The target is sugar fermentation stimulation protein B from Gammaproteobacteria: MSDVNSKGSQKKGQLSSTEKNWHRADIIAAIRKQGTTLSELSRQAGLHQRTLYNVLERPWSKAEKIVSDCIGVPVEEIWPERYKSQLMKEK

The starting binder is a nanobody of 117 residues: EVQLVESGGGLVQPGGSLTLSCAASGFISDIAISAWYRQAPGKKRELVAYITRSGSSEYMKSVKGRFTISRDNAKNSVYLQMNSLRAEDTAVYYCAALLRDDGPLYWGQGTLVTVSS

Modelled complex:
Amino acid sequence: MSDVNSKGSQKKGQLSSTEKNWHRADIIAAIRKQGTTLSELSRQAGLHQRTLYNVLERPWSKAEKIVSDCIGVPVEEIWPERYKSQLMKEK
Amino acid sequence: EVQLVESGGGLVQPGGSLTLSCAASGFISDIAISAWYRQAPGKKRELVAYITRSGSSEYMKSVKGRFTISRDNAKNSVYLQMNSLRAEDTAVYYCAALLRDDGPLYWGQGTLVTVSS
């Protein structure tokens, strides 16, 4: 379906499903559609205005929840690859 | 904060079927992903299947097409329907839950599945 990150074909039978992380631009846009910004969410959480931006680069459960609550979309829908990776690490 | 109880394990012949259940209690509204793992004697625990809150599911290659994971939110339960069972499926099966803001998985105590001719 989405060809942006897969110019080659997606093979069947792999754990890598069609679910991909939202692009950071789409996350930022979704936050702005709610009438706020990632910097403002960061300040409201008691953090430096730049701190919450780290959620766009790497897993961070509390920041993911803040963004999820703002947008109204579950974290595992915004960042499905992060959750799949967590499951694969467990032995 | 979350407790998981597996049931449905037992002895079954090759080619048979078995349904595992996992009942969740506690702070269950925060469960983002429910999963089944298994551990055969002398082997490392491995992920078998998982299902997300929205109902998307994934399976390990060797069980795809034979096993089905499902979720009943009204009963706070997750199921693993195992069909066409093989001796290699013999293992202790563990239910696991991953919460949105917790790093570690919550685990059940396990239920033994033995596939033997």
């Amino acid at each position: 379906m989405s060809d942006v990150n897969s110019k080659g074909s997606q093979k069947k039978g792999q754990l890598s499903s069609t679910e991909k992380n939202w692009h950071r631009a789409d996350i930022i846009a979704a936050i702005r559609k709610q009438g706020t910004t990632l910097s403002e969410l960061s300040r409201q959480a008691g953090l430096h205005q730049r701190t919450l931006y780290n959620v766009l680069e790497r897993p961070w459960s509390k920041a993911e929840k803040i963004v999820s609550d703002c947008i109204g979309v579950p974290v595992e829908e915004i960042w499905p690859e992060r959750y799949k990776s967590q499951l694969m690490k467990e032995k | 904060e979350v407790q998981l109880v597996e049931s449905g394990g037992g002895l079954v012949q090759p080619g048979g079927s078995l349904t595992l259940s996992c009942a969740a209690s506690g702070f269950i509204s925060d469960i983002a992903i429910s999963a089944w793992y298994r551990q055969a004697p002398g082997k490392k625990r491995e992920l078998v299947a998982y299902i997300t809150r929205s109902g998307s599911s994934e399976y390990m290659k060797s069980v795809k097409g034979r096993f089905t994971i499902s979720r009943d939110n009204a009963k706070n339960s997750v199921y693993l329907q195992m069909n066409s069972l093989r001796a290699e499926d013999t293992a202790v099966y563990y239910c696991a839950a991953l919460l949105r803001d917790d790093g570690p998985l919550y685990w059940g105590q396990g239920t033994l599945v033995t596939v033997s001719s």

The site combines the target's loop from Lys12 to Glu19 with a largely helical surface between Pro59 and Lys91. Numbering is sequential along each chain and follows no antibody scheme. All structures and binding effects here are model predictions, and experiments might show something different.

The first variant has lysine in place of Tyr50 in CDR2 and phenylalanine in place of Leu98 in CDR3. Relative to the start, the swaps make a poorer predicted binder. Neither design settles into a reliable pose, so contacts cannot tell us why.

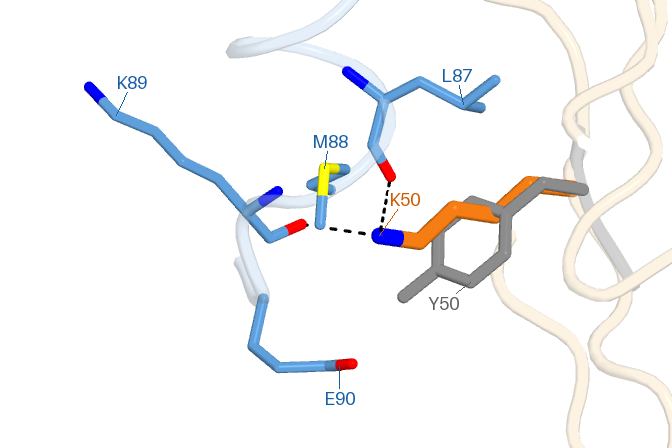
Lysine in place of Tyr50 near target Leu87, Met88 and Glu90, with the old binder laid onto the new pose, the old side chain gray, the new one orange and target residues blue. These views use one predicted model apiece and draw its polar contacts as dashes; the description keeps to bonds found in a majority of the models.

With serine in place of Arg53 in CDR2 and aspartate in place of Arg100 in CDR3, the modelled hold on the target loosens. The binder becomes more negative, but without a trustworthy pose we cannot blame charge.

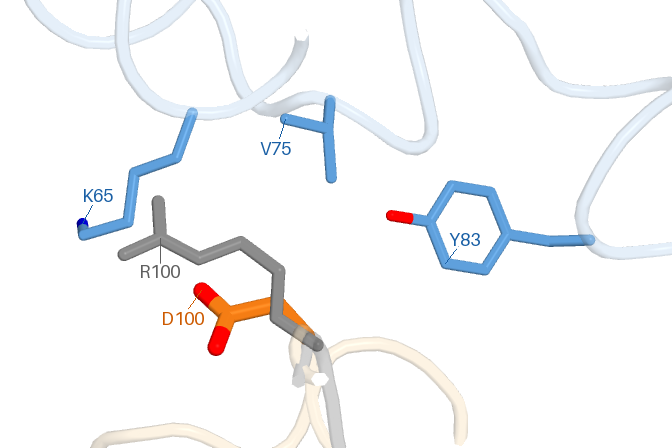
Aspartate in place of Arg100, overlaid in the new pose, with target Lys65, Val75 and Tyr83.

For lysine in place of Ala32 in CDR1 and proline in place of Leu105 in CDR3, predicted binding is lower than at the start. One swap adds bulk and charge and the other constrains the backbone, but the docking is too uncertain to interpret.

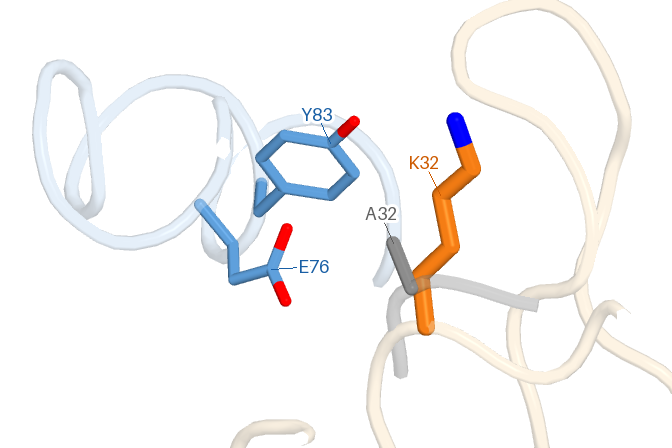
Lysine in place of Ala32, with target Glu76 and Tyr83.

The binder with asparagine in place of Arg53 and valine in place of Arg100 is predicted to underperform the start. Both long, positive side chains give way to shorter neutral ones, and no dependable interface emerges.

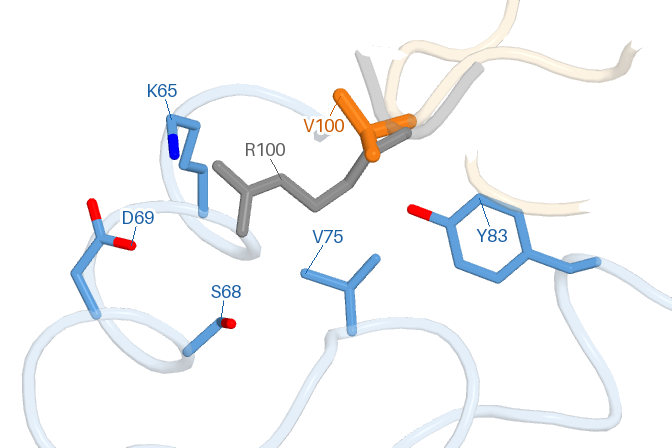
Valine in place of Arg100, with target Lys65, Ser68, Asp69, Val75 and Tyr83.

Once valine in place of Arg100 is paired with asparagine in place of Leu105, the computed interaction is undermined. This moves a hydrophobic side chain along CDR3, again without a pose we can read. The starting design remains the current lead.

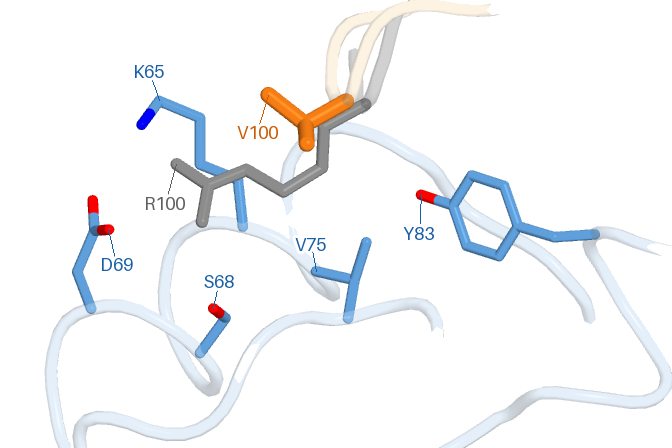
Valine in place of Arg100, with target residues including Lys65, Val75 and Tyr83.

Tryptophan in place of Ile33 in CDR1, with leucine in place of Arg100, makes a poorer predicted binder than the current lead. The added nonpolar bulk yields no convincing placement, so the loss goes unexplained.

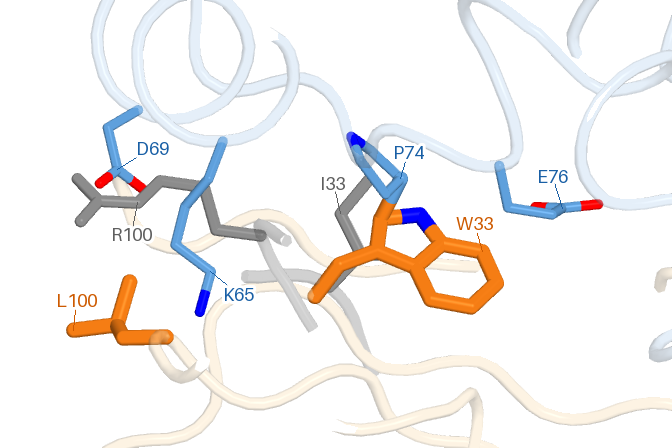
Leucine in place of Arg100 and tryptophan in place of Ile33, overlaid in the new pose, with target Lys65, Asp69, Pro74 and Glu76.

With asparagine in place of Arg53 and arginine in place of Ser54, both in CDR2, the predicted hold tightens. A credible pose now appears. Arg54 forms salt bridges with target Glu19 and Glu77, while Asn53 only grazes target Glu76. Moving the positive charge along the loop plausibly suits this acidic patch, though neither swap is tested alone. Both carry forward in the current lead.

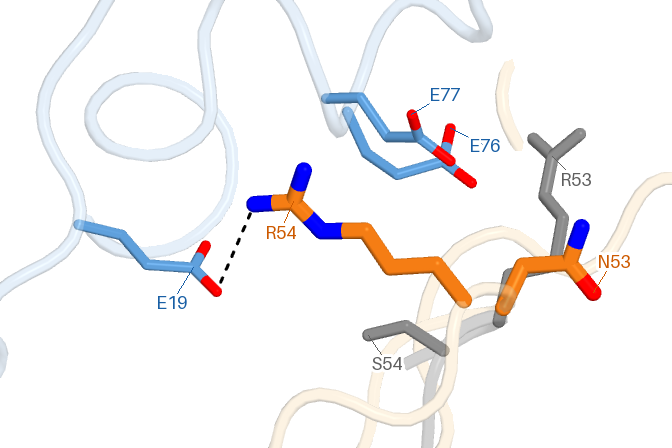
Arginine in place of Ser54 and asparagine in place of Arg53, with target Glu19, Glu76 and Glu77.

For tyrosine in place of Arg100 and histidine in place of Asp101, in CDR3, predicted binding is about steady. Arg100 lies against target Val75 and forms a salt bridge with Glu76, whereas the tyrosine merely brushes target Ser61 and Tyr83. Asp101 hardly reaches Ser61, but in the shifted pose histidine nestles against target Pro59, Glu64, Arg82 and Tyr83 and hydrogen bonds to Glu64. Gains and losses may cancel, and the current lead stays.

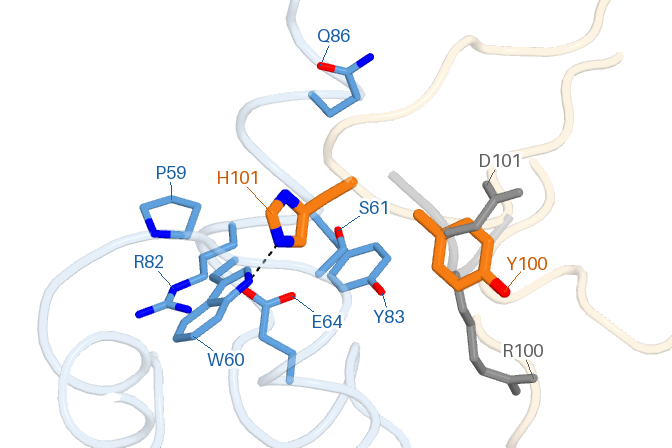
Histidine in place of Asp101 and tyrosine in place of Arg100, overlaid in the new pose, with target residues including Pro59, Glu64, Arg82 and Tyr83.

The binder with valine in place of both Ile33 and Asp101 is predicted to outbind the current lead by a wide margin. Position 33 rests on target Tyr83 and Leu87 either way. Val101, unlike the aspartate, fits against target Pro59, Ser61, Glu64, Arg82 and Tyr83. It probably gains by covering rings and aliphatic stems without bringing a negative charge near Glu64.

As the pose adjusts, binder Glu58 gains a salt bridge to target Lys84 and binder Asp102 a hydrogen bond to the backbone of target Ser61, while Arg100 gives up its bridge to target Glu76. Both valines join the current lead.

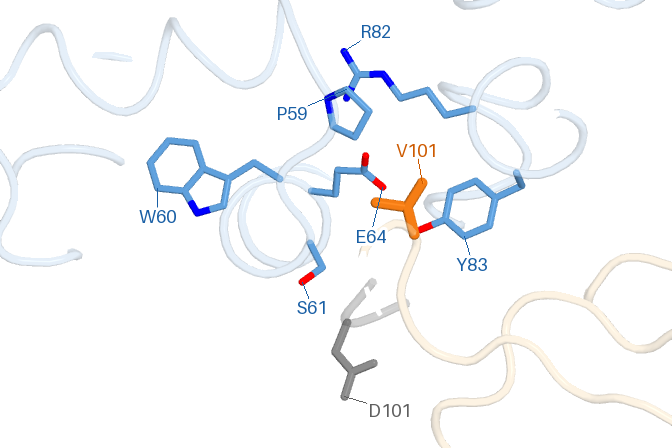
Valine in place of Asp101, overlaid in the new pose, with target Pro59, Trp60, Ser61, Glu64, Arg82 and Tyr83.

Once aspartate is put in place of both Glu58 in CDR2 and Val101, the modelled interaction is badly undermined. Asp58 keeps the bridge to target Lys84 but loses the packing on that residue and Ser17. Asp101 abandons the valine's niche and just skims target Ser61, which looks the costlier change. Arg100 recovers its bridge to target Glu76 without rescuing the variant.

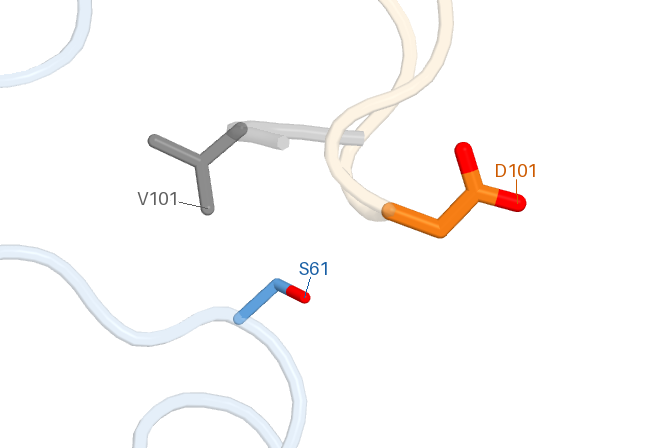
Aspartate in place of Val101, overlaid in the new pose, with target Ser61.

Relative to the current lead, arginine in place of Ser56 in CDR2 and tyrosine in place of Arg100 make a roughly equivalent predicted binder. Ser56 has no lasting contact, while Arg56 reaches target Glu19 and hydrogen bonds to the backbone of Glu76. Tyr100 leans on target Ser61 just as the arginine does. The extra contacts bring no clear benefit, and neither swap is kept.

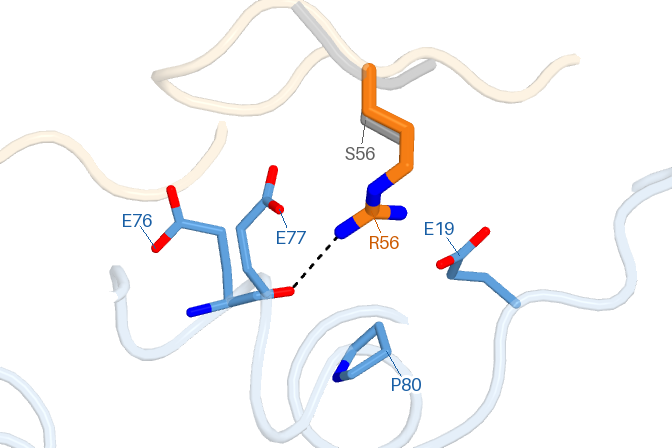
Arginine in place of Ser56, overlaid in the new pose, with target Glu19, Glu76, Glu77 and Pro80.

With isoleucine in place of Leu98 and aspartate in place of Val101, the computed hold loosens sharply. Ile98 retains the leucine's contacts with target Tyr83, Gln86 and Leu87. Asp101 again leaves the niche, only glancing off target Lys65, and binder Asp102 loses its hydrogen bonds to target Ser61. A similar loss alongside a different partner swap points to Asp101 as the likely cause.

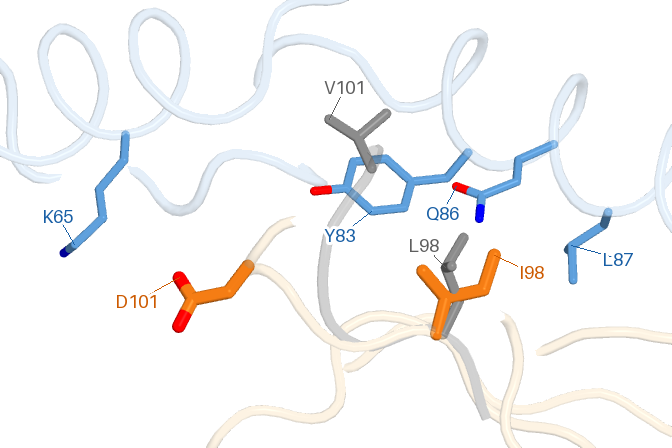
Aspartate in place of Val101 and isoleucine in place of Leu98, overlaid in the new pose, with target Lys65, Tyr83, Gln86 and Leu87.

For serine in place of Arg54 and glutamine in place of Val101, predicted binding is much lower. Serine forfeits the arginine's packing on target Pro74 and its bridge to Glu77, and scarcely meets Glu76. Glutamine occupies most of the valine's niche and even hydrogen bonds to target Ser61 and Glu64. Those bonds may not repay the cost of burying an amide, but either swap could contribute to the loss.

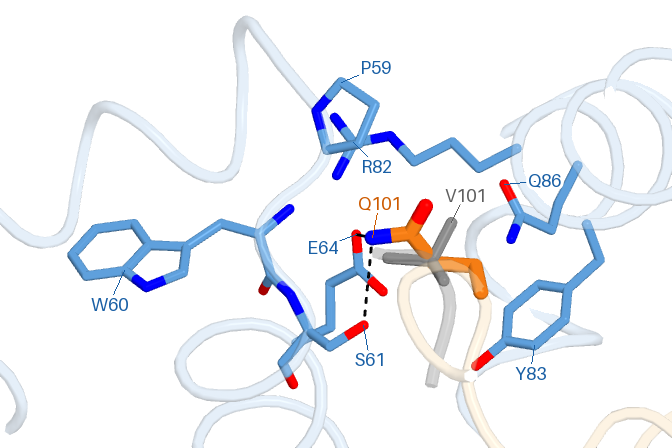
Glutamine in place of Val101, with target residues including Pro59, Ser61, Glu64, Arg82 and Tyr83.

The binder with glutamate in place of Tyr50 and phenylalanine in place of Tyr59, both in CDR2, is expected to fall far short of the current lead. Its pose is no longer well defined. In the current lead, Tyr50 lies against target Lys84 and Leu87, while Tyr59 makes no consistent contact. Trading the ring at 50 for a charge is therefore the likelier culprit.

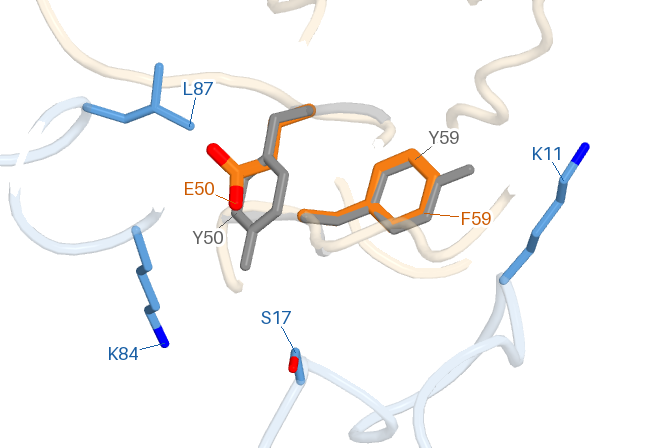
Glutamate in place of Tyr50 and phenylalanine in place of Tyr59, laid onto the earlier pose, with target Lys11, Ser17, Lys84 and Leu87.

Once glycine is in place of Arg54 and aspartate in place of Glu58, the predicted interaction is essentially preserved. The bridge to target Glu77 goes, but the backbone of Gly54 hydrogen bonds to target Glu76, and Asp58 still pairs with target Lys84. Arginine at 54 thus seems dispensable in this setting, which strengthens the case that losing Val101 drove the earlier drops involving it. The current lead is unchanged.

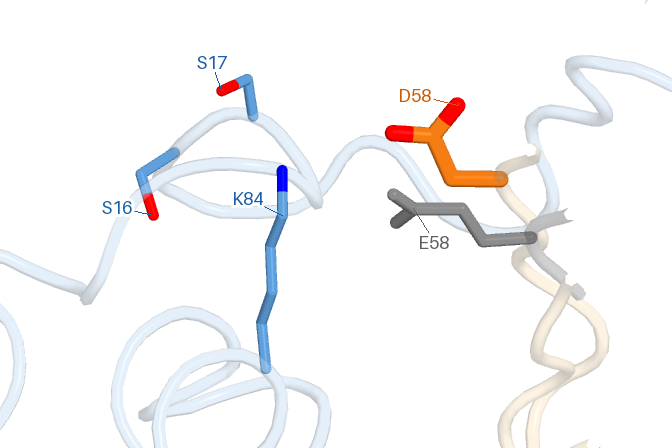
Aspartate in place of Glu58, with target Ser16, Ser17 and Lys84.

Relative to the current lead, arginine in place of Asn53 and threonine in place of Ser56 make a better predicted binder. Arg53 keeps the backbone hydrogen bond to target Glu76 and adds packing and a salt bridge there. Thr56 rests on target Glu19, where serine has no steady contact. Either may help by engaging the acidic patch more fully, and both are kept.

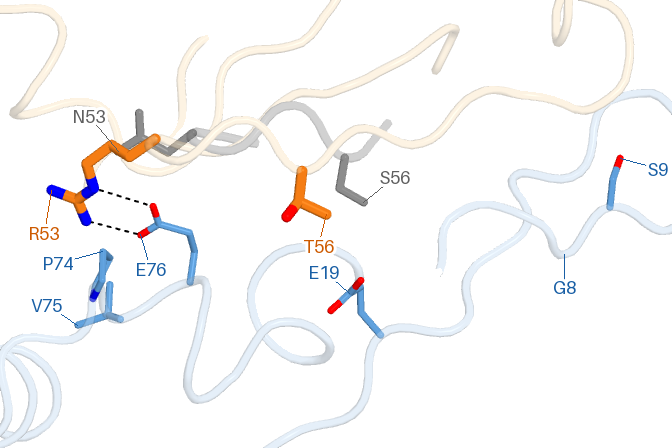
Arginine in place of Asn53 and threonine in place of Ser56, with target residues including Glu19, Pro74, Val75 and Glu76.

This variant is the best overall and is predicted to bind far better than the start. It carries Val33, Arg54, Thr56 and Val101, with the original Arg53 restored: EVQLVESGGGLVQPGGSLTLSCAASGFISDIAVSAWYRQAPGKKRELVAYITRRGTSEYMKSVKGRFTISRDNAKNSVYLQMNSLRAEDTAVYYCAALLRVDGPLYWGQGTLVTVSS

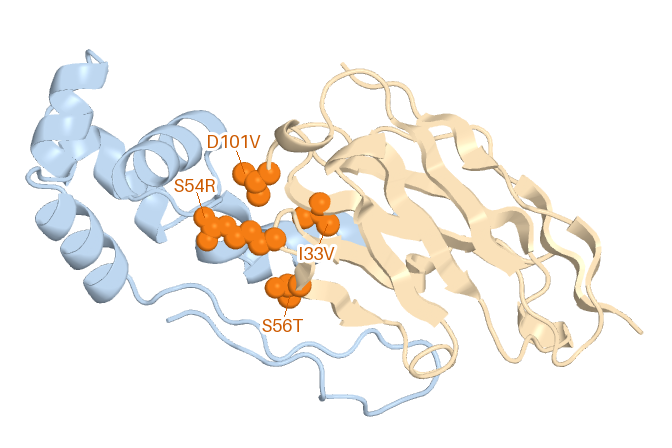
The final complex, with the target pale blue, the binder pale orange and side chains that differ from the start as orange spheres.

The predictions most clearly favor a compact nonpolar side chain at binder position 101, seated among target Pro59, Ser61, Glu64, Arg82 and Tyr83, with binder Asp102 hydrogen bonding to Ser61 alongside. They argue against aspartate at 101, and neither the histidine nor the glutamine variant reproduces the benefit seen with valine. Along the target helix bearing Tyr83, Lys84 and Leu87, the favored design has aliphatic residues at 33 and 98, an acid at 58 facing Lys84, and tyrosine at 50. A charge at 50 looks best avoided, although it is only tested with other swaps.

Toward the target's Glu19, Glu76 and Glu77, the predictions favor arginines at 53 and 54 with threonine at 56, while tolerating glycine at 54 in one pairing. Added salt bridges and hydrogen bonds do not reliably raise predicted binding, and the best models combine them with intact nonpolar packing.